Student: What is the target?

Tutor: A bacterial protein of the quercetin dioxygenase-like cupin family.

Student: Here is the target sequence: MPDVATALANVPDHEIEQTSWGRLVWMVSGRLGNSTTMTVGRCYIEPGQHNPRHYHPNCDEVLHVLRGTIEHSFDDDSVRMSAGDTISIPQGVFHNARNVGPDTAVFVISFSSADRQVVGED

And the starting nanobody: QVQLQESGGGLVQAGGSLRLSCAASGTTSDINLMGWYRQAPGKERELVAGITSSGSTNYADSVKSRFTISRDNAKNTVYLQMNSLKPEDTAVYYCAAVTRGLLGKQYWGQGTQVTVSS

Folding the sequences together gives this model.
Amino acid sequence: MPDVATALANVPDHEIEQTSWGRLVWMVSGRLGNSTTMTVGRCYIEPGQHNPRHYHPNCDEVLHVLRGTIEHSFDDDSVRMSAGDTISIPQGVFHNARNVGPDTAVFVISFSSADRQVVGED
Amino acid sequence: QVQLQESGGGLVQAGGSLRLSCAASGTTSDINLMGWYRQAPGKERELVAGITSSGSTNYADSVKSRFTISRDNAKNTVYLQMNSLKPEDTAVYYCAAVTRGLLGKQYWGQGTQVTVSS
Repeated sequence: MPDVATALANVPDHEIEQTSWGRLVWMVSGRLGNSTTMTVGRCYIEPGQHNPRHYHPNCDEVLHVLRGTIEHSFDDDSVRMSAGDTISIPQGVFHNARNVGPDTAVFVISFSSADRQVVGED
Repeated sequence: QVQLQESGGGLVQAGGSLRLSCAASGTTSDINLMGWYRQAPGKERELVAGITSSGSTNYADSVKSRFTISRDNAKNTVYLQMNSLKPEDTAVYYCAAVTRGLLGKQYWGQGTQVTVSS
């Protein structure tokens, strides 16, 4: 049985993915060795930026906004989200987030696979 | 470029079994997710099962416990064991592969027909 000290995630620098629009910080995944079933990360999107539209072919996603305001697409629809809002994104649904606020938007993202995959729109 | 070649489809009676195979060739070093989709007449293509190179699997609810996906990474080949087949499993089954990366590319096979008679 793991104890609480070993269960606490420790995020090494190499699990931070820098992007042109912000960054992704991975805390739980199969690659990290601390889950066989889930991925959990934190996403940062800079003001006026957005991540590319994509879907996950092998998992569902839950996204919970910690800070800021985003416009979140969901196939051909979209919704405005701010701190405290949560969206559940089924496998196969195209989505992205655009930061429509003045500060960095921050949200937690979790996935029902330890090895999430991403397919871009086109 | 990645090419996917399916095999193993055919006609089978309800309650029977089939095993599909899909071999990837070409520039296969970046492939992570491989799997199967199916499309019945008049319906949208739907996910059946997937497996990553690390062995992480996912299944559609309608096929859980009846279908098993497996993979030989050295051969870049994925297999779908389909047991307890039902007429509603009748479809063209397509192999798919997704490359690693922030935005993966998805490749498709030509499809193989599976027909389950009652």

Where is the site?

Tutor: Mostly on target loops, around Pro52 to Asn58 and Ser113 to Gly120. Numbering is sequential along each chain, not an antibody scheme. Every structure and binding outcome here is computed, not measured.

Student: In the first trial, will the binder fare worse with leucine in place of Asn58, isoleucine in place of Val98 and valine in place of Leu102?

Tutor: Yes, far worse, by prediction. Asn58 rested against the target's own Asn58, Val98 against target Val119, and Leu102 only grazed the target. No reliable pose emerges to explain the loss.

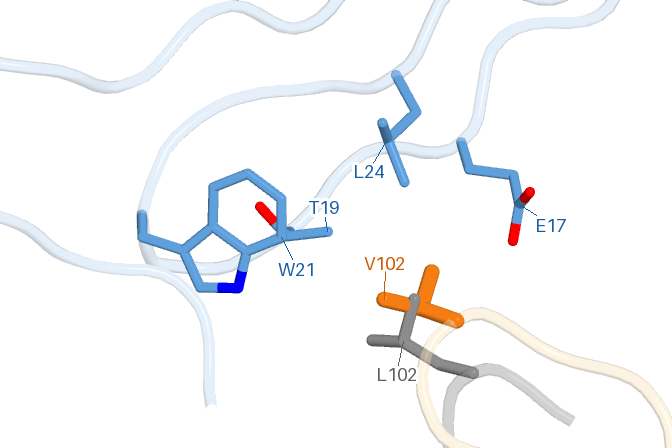
Valine in place of Leu102 near target Thr19 and Leu24, with old side chains gray, new ones orange and target residues blue. Each close-up shows one of several predicted models, with close polar atoms joined by dashes; the text follows the consensus of the predictions, so the two can differ.

Student: What affinity change is expected from isoleucine in place of Leu33, asparagine in place of Leu102 and histidine in place of Leu103?

Tutor: A large predicted decrease, with no dependable pose. Leu33 lay against target Pro57, Asn58 and Gln117, and Leu103 against target Pro52 and Gly120. Reshaping one and making the other polar may spoil that fit.

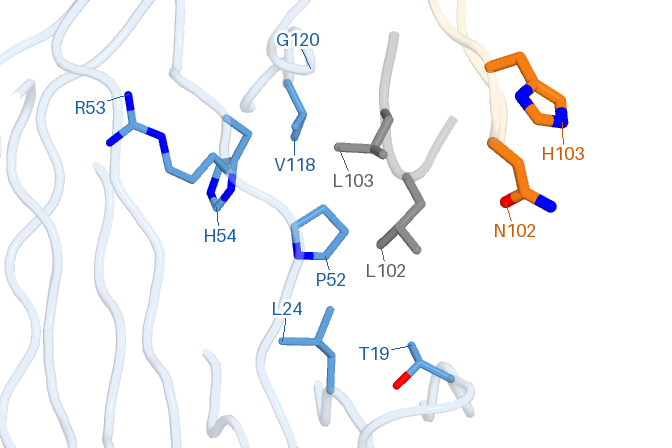
His103 and Asn102 overlaid on the earlier pose, near target Pro52 and Thr19.

Student: How do methionine in place of Leu33 and threonine in place of Ser56 compare with the start?

Tutor: Binding likely improves, making this the best design so far. Flexible Met33 keeps leucine's three partners, while Thr56 trades a hydrogen bond to target Ser113 for packing on Asp115. Binder Thr52 also gains target Gln117, and Leu103 gains target His54. Closer packing may explain the gain.

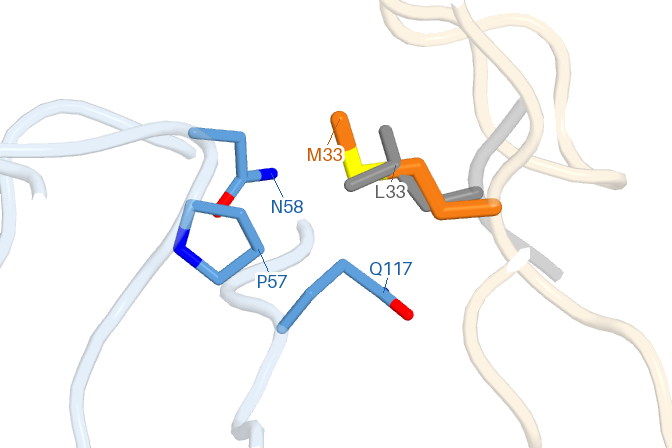
Methionine in place of Leu33, beside target Pro57, Asn58 and Gln117.

Student: Are arginine in place of Ser54, serine in place of Leu102 and phenylalanine in place of Leu103 tolerated?

Tutor: No, predicted affinity falls. Arg54 gives up serine's hydrogen bond to target Asp115 for one to the Gly30 backbone. Phe103 adds target Val118, but little Ser102 loses leucine's contact with target Thr19, perhaps a costly exchange.

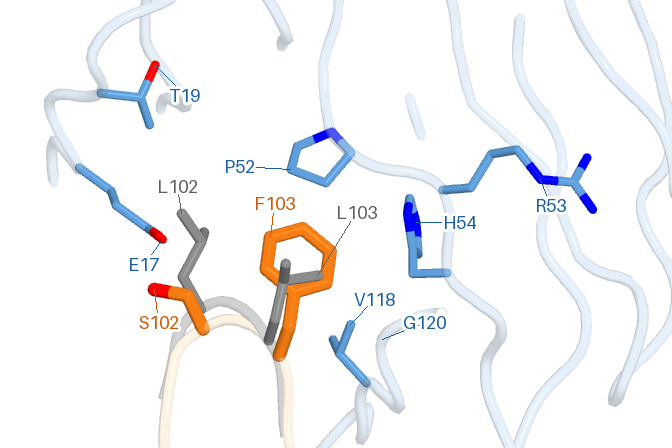
Phe103 and Ser102 near target Pro52, Val118 and Thr19.

Student: With arginine in place of Ser54 and isoleucine in place of Asn58, is the complex more or less stable?

Tutor: Far less stable in the prediction. Ser54 bonded to target Asp115 and binder Asn58 touched target Asn58; without a credible pose, what replaces those contacts is unknown.

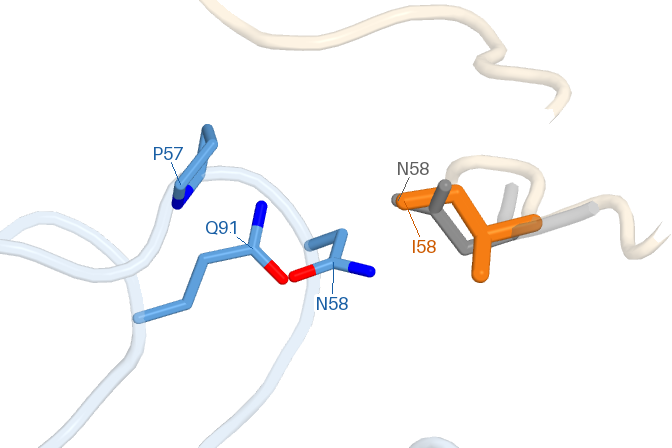
Isoleucine in place of binder Asn58, near target Pro57, Asn58 and Gln91.

Student: Would lysine in place of Thr56, arginine in place of Leu102 and asparagine in place of Gly104 mature affinity?

Tutor: No, predicted affinity erodes sharply. The binder docks differently, with Lys56 and Arg102 forming salt bridges to target Glu121 and Asp85. Asn104 meets target Phe74 and Pro90, abandoning glycine's backbone hydrogen bonds to Val118 and Gly120.

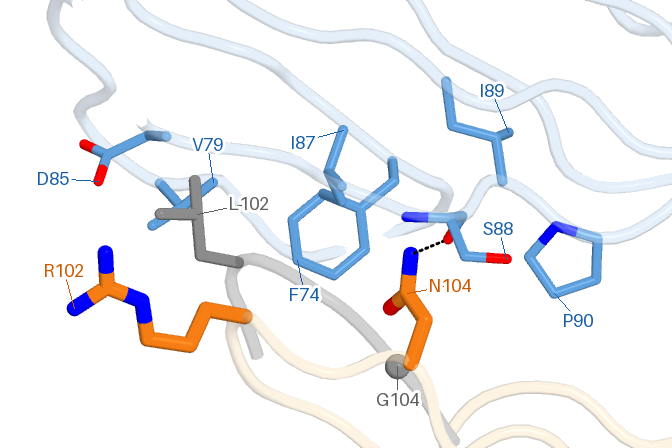
Asn104 and Arg102 near target Phe74, Asp85 and Pro90, with the old binder overlaid on the new pose.

Student: Is binding worse with lysine in place of Thr52, aspartate in place of Asn58 and lysine in place of Gly104?

Tutor: Yes, predicted to be much worse, with no settled pose. Thr52 hydrogen-bonded to target Asp115, and Gly104 lay backbone to backbone with the target. Long lysines may crowd both spots.

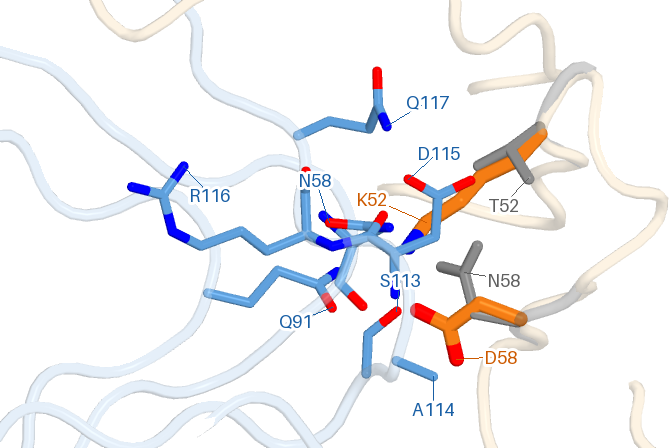
Lys52 and Asp58 overlaid on the earlier pose, near target Asp115 and Asn58.

Student: What is expected from aspartate in place of Ser54, arginine in place of Thr56 and serine in place of Gly104?

Tutor: A steep drop in predicted affinity, and no trustworthy pose. Asp54 would face the like-charged target Asp115, and even serine may hinder Gly104's backbone pairing.

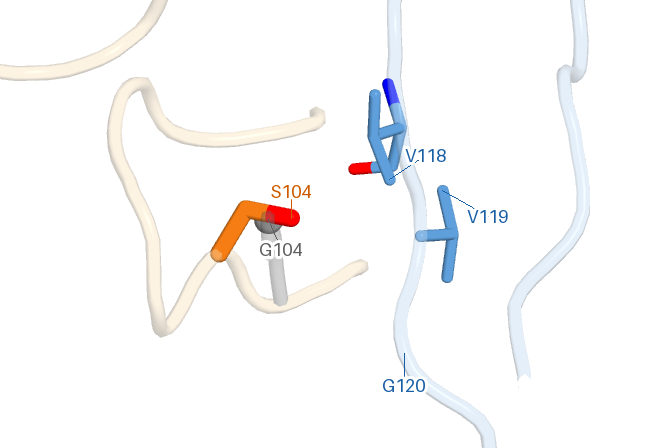
Ser104 overlaid on the earlier pose, beside target Val118 to Gly120.

Student: How do alanine in place of Thr52, aspartate in place of Asn58 and isoleucine in place of Leu102 compare with the best design so far?

Tutor: Binding is likely impaired. Asp58 gains hydrogen bonds to target Asn58 and Ser113, but Ala52 cannot bond to target Asp115, Ile102 loses target Thr19, and Met33 leaves target Pro57. The losses apparently outweigh the gains.

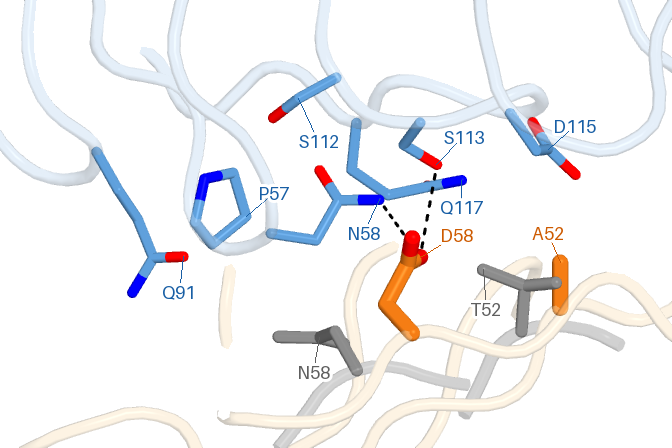
Asp58 and Ala52 near target Asn58, Ser113 and Asp115.

Student: Are serine in place of Thr56, histidine in place of Leu102 and isoleucine in place of Leu103 tolerated?

Tutor: No, much predicted affinity is lost. His102 hydrogen-bonds to target Glu17, but Ser56 no longer packs against target Asp115, and Ile103 keeps target His54 while losing Pro52 and Gly120. One new bond seems poor compensation.

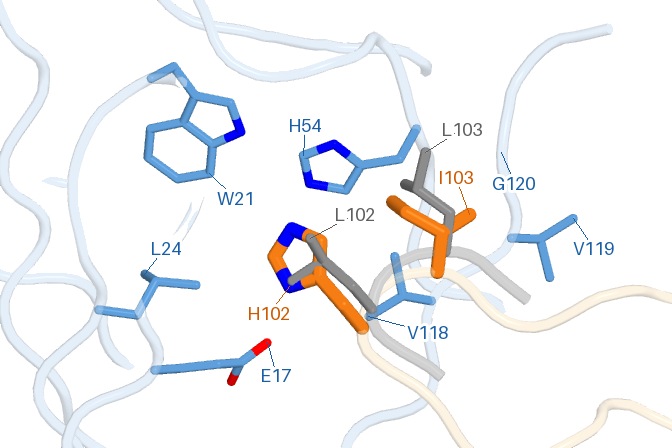
His102 and Ile103 near target Glu17 and His54.

Student: How stable is the complex with glutamine in place of Ser54, serine in place of Thr56 and aspartate in place of Val98?

Tutor: Much less stable, as modelled, with no convincing pose. Val98 made a nonpolar contact with target Val119, where burying a charge is probably expensive.

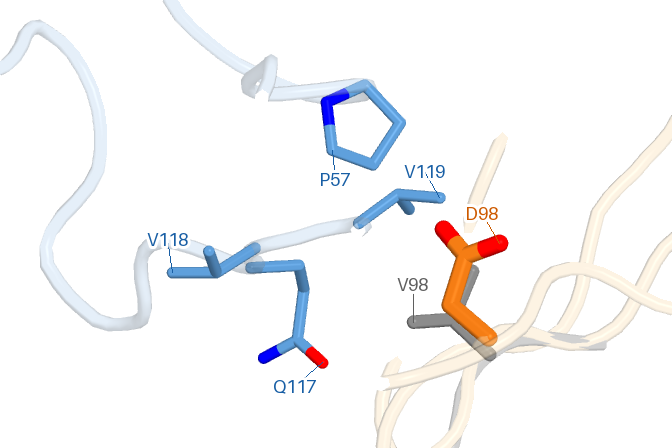
Asp98 overlaid on the earlier pose, near target Val119.

Student: Do aspartate in place of Asn32, arginine in place of Ser54 and threonine in place of Asn58 mature affinity?

Tutor: Yes, predicted affinity rises, and this becomes the best design so far. Asp32 keeps the hydrogen bond to target Gln117, despite sitting near negative Asp115. Arg54 bonds to the target's Gly30 backbone and lies against Arg31, while Thr58 still touches target Asn58. Arg54 also appeared in losing trials, so its value may depend on its companions.

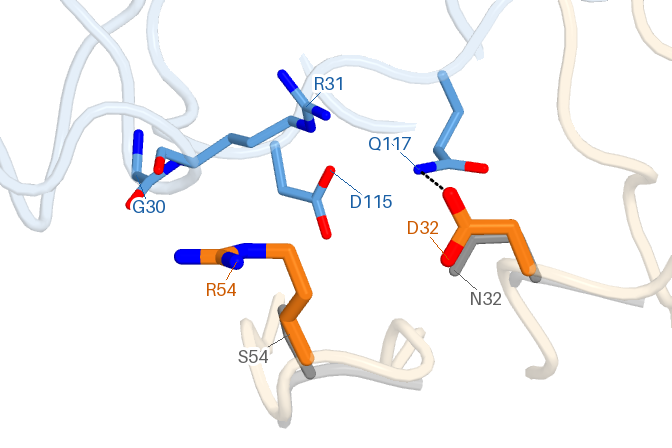
Asp32 and Arg54 near target Gly30, Arg31, Asp115 and Gln117.

Student: Is binding worse with glutamate in place of Asp32 and glycine in place of Leu103?

Tutor: Yes, far worse in the prediction, and the pose is uncertain. Glutamate may overreach target Gln117, and glycine has no side chain to cover target Pro52.

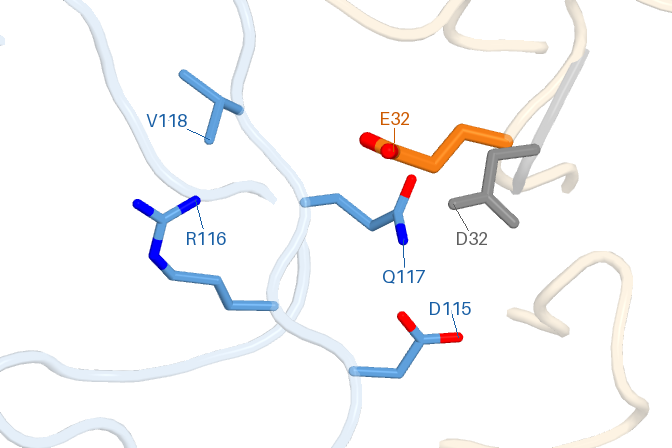
Glu32 overlaid on the earlier pose, near target Asp115 and Gln117.

Student: What change is expected from phenylalanine in place of Met33, threonine in place of Arg54 and proline in place of Val98?

Tutor: A large predicted decrease, without a reliable pose. A rigid ring may not fit by target Pro57, threonine may not reach target Gly30, and proline could distort the binder's CDR3 loop.

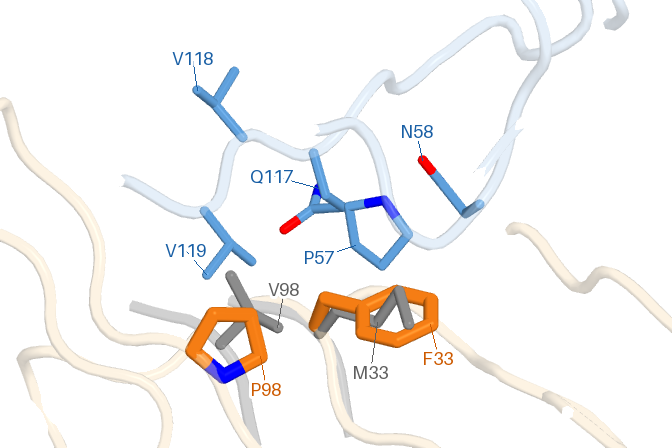
Phe33 and Pro98 overlaid on the earlier pose, near target Pro57 and Val119.

Student: How do isoleucine in place of Thr58, valine in place of Leu103 and methionine in place of Gln106 compare?

Tutor: Likely improved, so all three enter the best design so far. They keep their respective contacts with target Asn58, Pro52 and Val119. Met106 forfeits a hydrogen bond to target Tyr55, but its nonpolar chain may suit Val119 better. Met33 gains a backbone hydrogen bond with target Gln117, and Arg54 now meets target Asp115. No single replacement can take the credit.

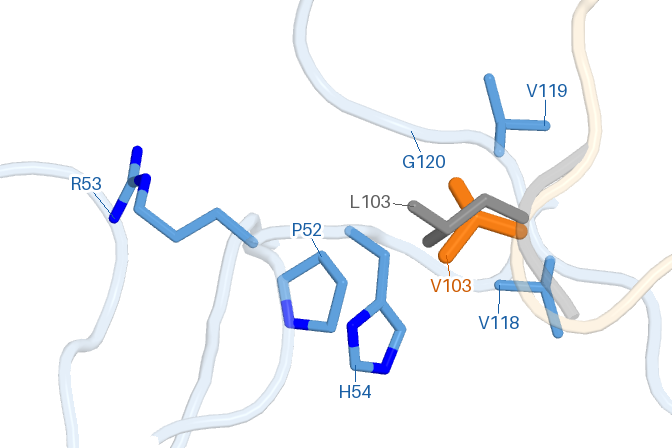
Valine in place of Leu103, near target Pro52 and His54.

Student: Are lysine in place of Asp32, valine in place of Ile58 and glycine in place of Val103 tolerated?

Tutor: No, predicted affinity drops heavily, leaving no dependable pose. Lysine may disrupt the bond to target Gln117, and the smaller residues offer less surface to target Asn58 and Pro52.

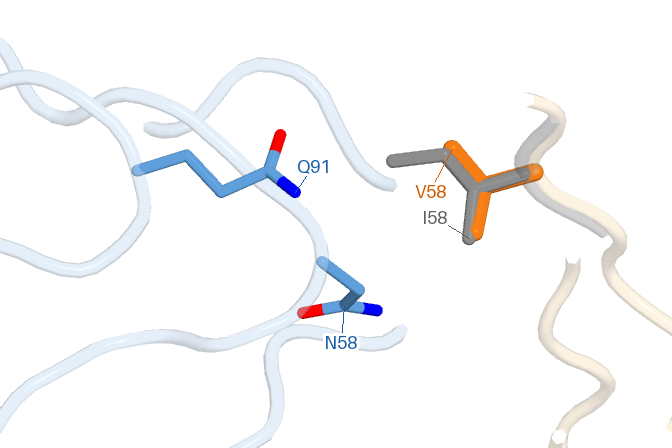
Val58 overlaid on the earlier pose, near target Asn58 and Gln91.

Student: Is the complex more or less stable with isoleucine in place of Thr52, isoleucine in place of Thr99 and valine in place of Leu102?

Tutor: Far less stable, by prediction, with no clear pose. Thr99 only brushed target Val118, but Ile52 lacks the hydroxyl that bonded to target Asp115, and Val102 may fall short of target Thr19 and Trp21.

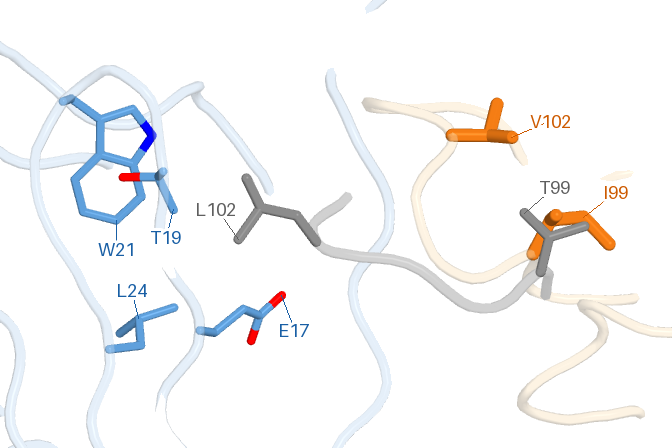
Val102 and Ile99 overlaid on the earlier pose, near target Thr19 and Trp21.

Student: Would valine in place of Met33, serine in place of Arg54 and serine in place of Thr56 mature affinity?

Tutor: No, computed affinity erodes badly, and no credible pose remains. All three side chains shrink, plausibly thinning the packing around target Pro57 and Asp115, and serine cannot reproduce Arg54's salt bridge to Asp115.

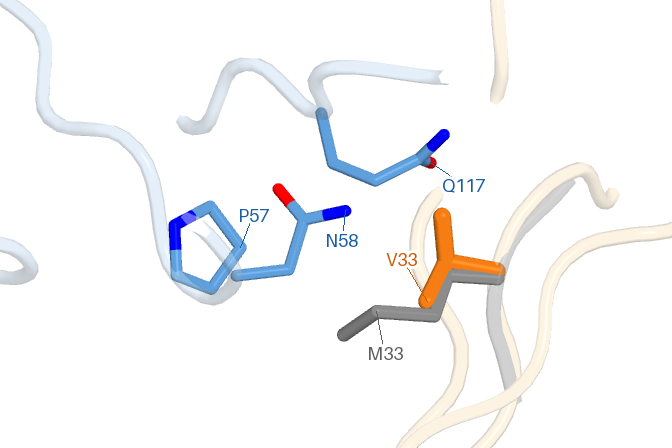
Val33 overlaid on the earlier pose, near target Pro57, Asn58 and Gln117.

Student: Is binding worse with glycine in place of Met33, leucine in place of Gly104 and proline in place of Met106?

Tutor: Yes, much worse as predicted, with the pose unresolved. Gly33 removes a side chain that touched three target residues, while Leu104 and Pro106 may disturb the backbone pairing around target Val119.

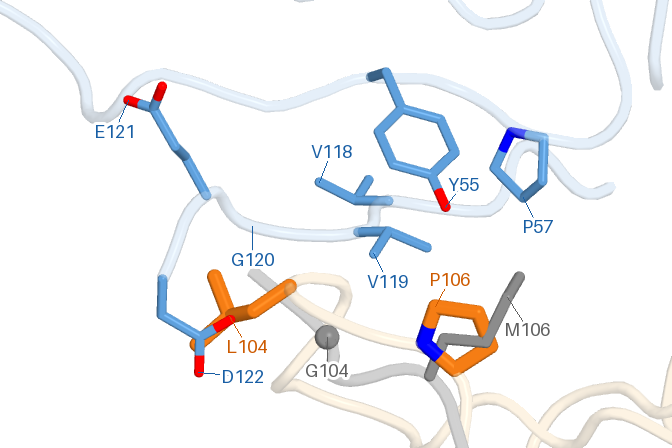
Leu104 and Pro106 overlaid on the earlier pose, near target Val118 to Gly120.

Student: Which design is best overall?

Tutor: The one carrying Asp32, Met33, Arg54, Thr56, Ile58, Val103 and Met106. It is predicted to bind far better than the start, with a confidently modelled interface: QVQLQESGGGLVQAGGSLRLSCAASGTTSDIDMMGWYRQAPGKERELVAGITSRGTTIYADSVKSRFTISRDNAKNTVYLQMNSLKPEDTAVYYCAAVTRGLVGKMYWGQGTQVTVSS

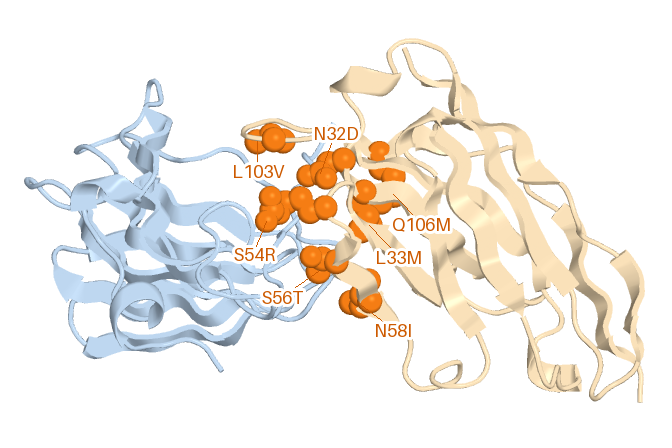
The final complex, with the target pale blue, the binder pale orange and changed side chains as orange spheres.

Student: What does this target want from a binder?

Tutor: The predictions favor hydrogen-bonding partners around target Asp115 and Gln117: binder Asp32, Thr52 and Thr56, with Arg54 supplying a salt bridge. They favor flexible Met33 against target Pro57, Asn58 and Gln117, and Gly104 for backbone pairing with target Val118 and Gly120. Nonpolar side chains complete the interface: Val98 and Met106 on target Val119, Leu102 on Thr19 and Trp21, Val103 on Pro52, and Ile58 on Asn58.

They discourage replacing binder Thr52, Val98, Leu102 or Gly104, putting short branched or aromatic residues at 33, and stripping 33 or 103 down to glycine. Replacements always came in groups, so each preference is an inference.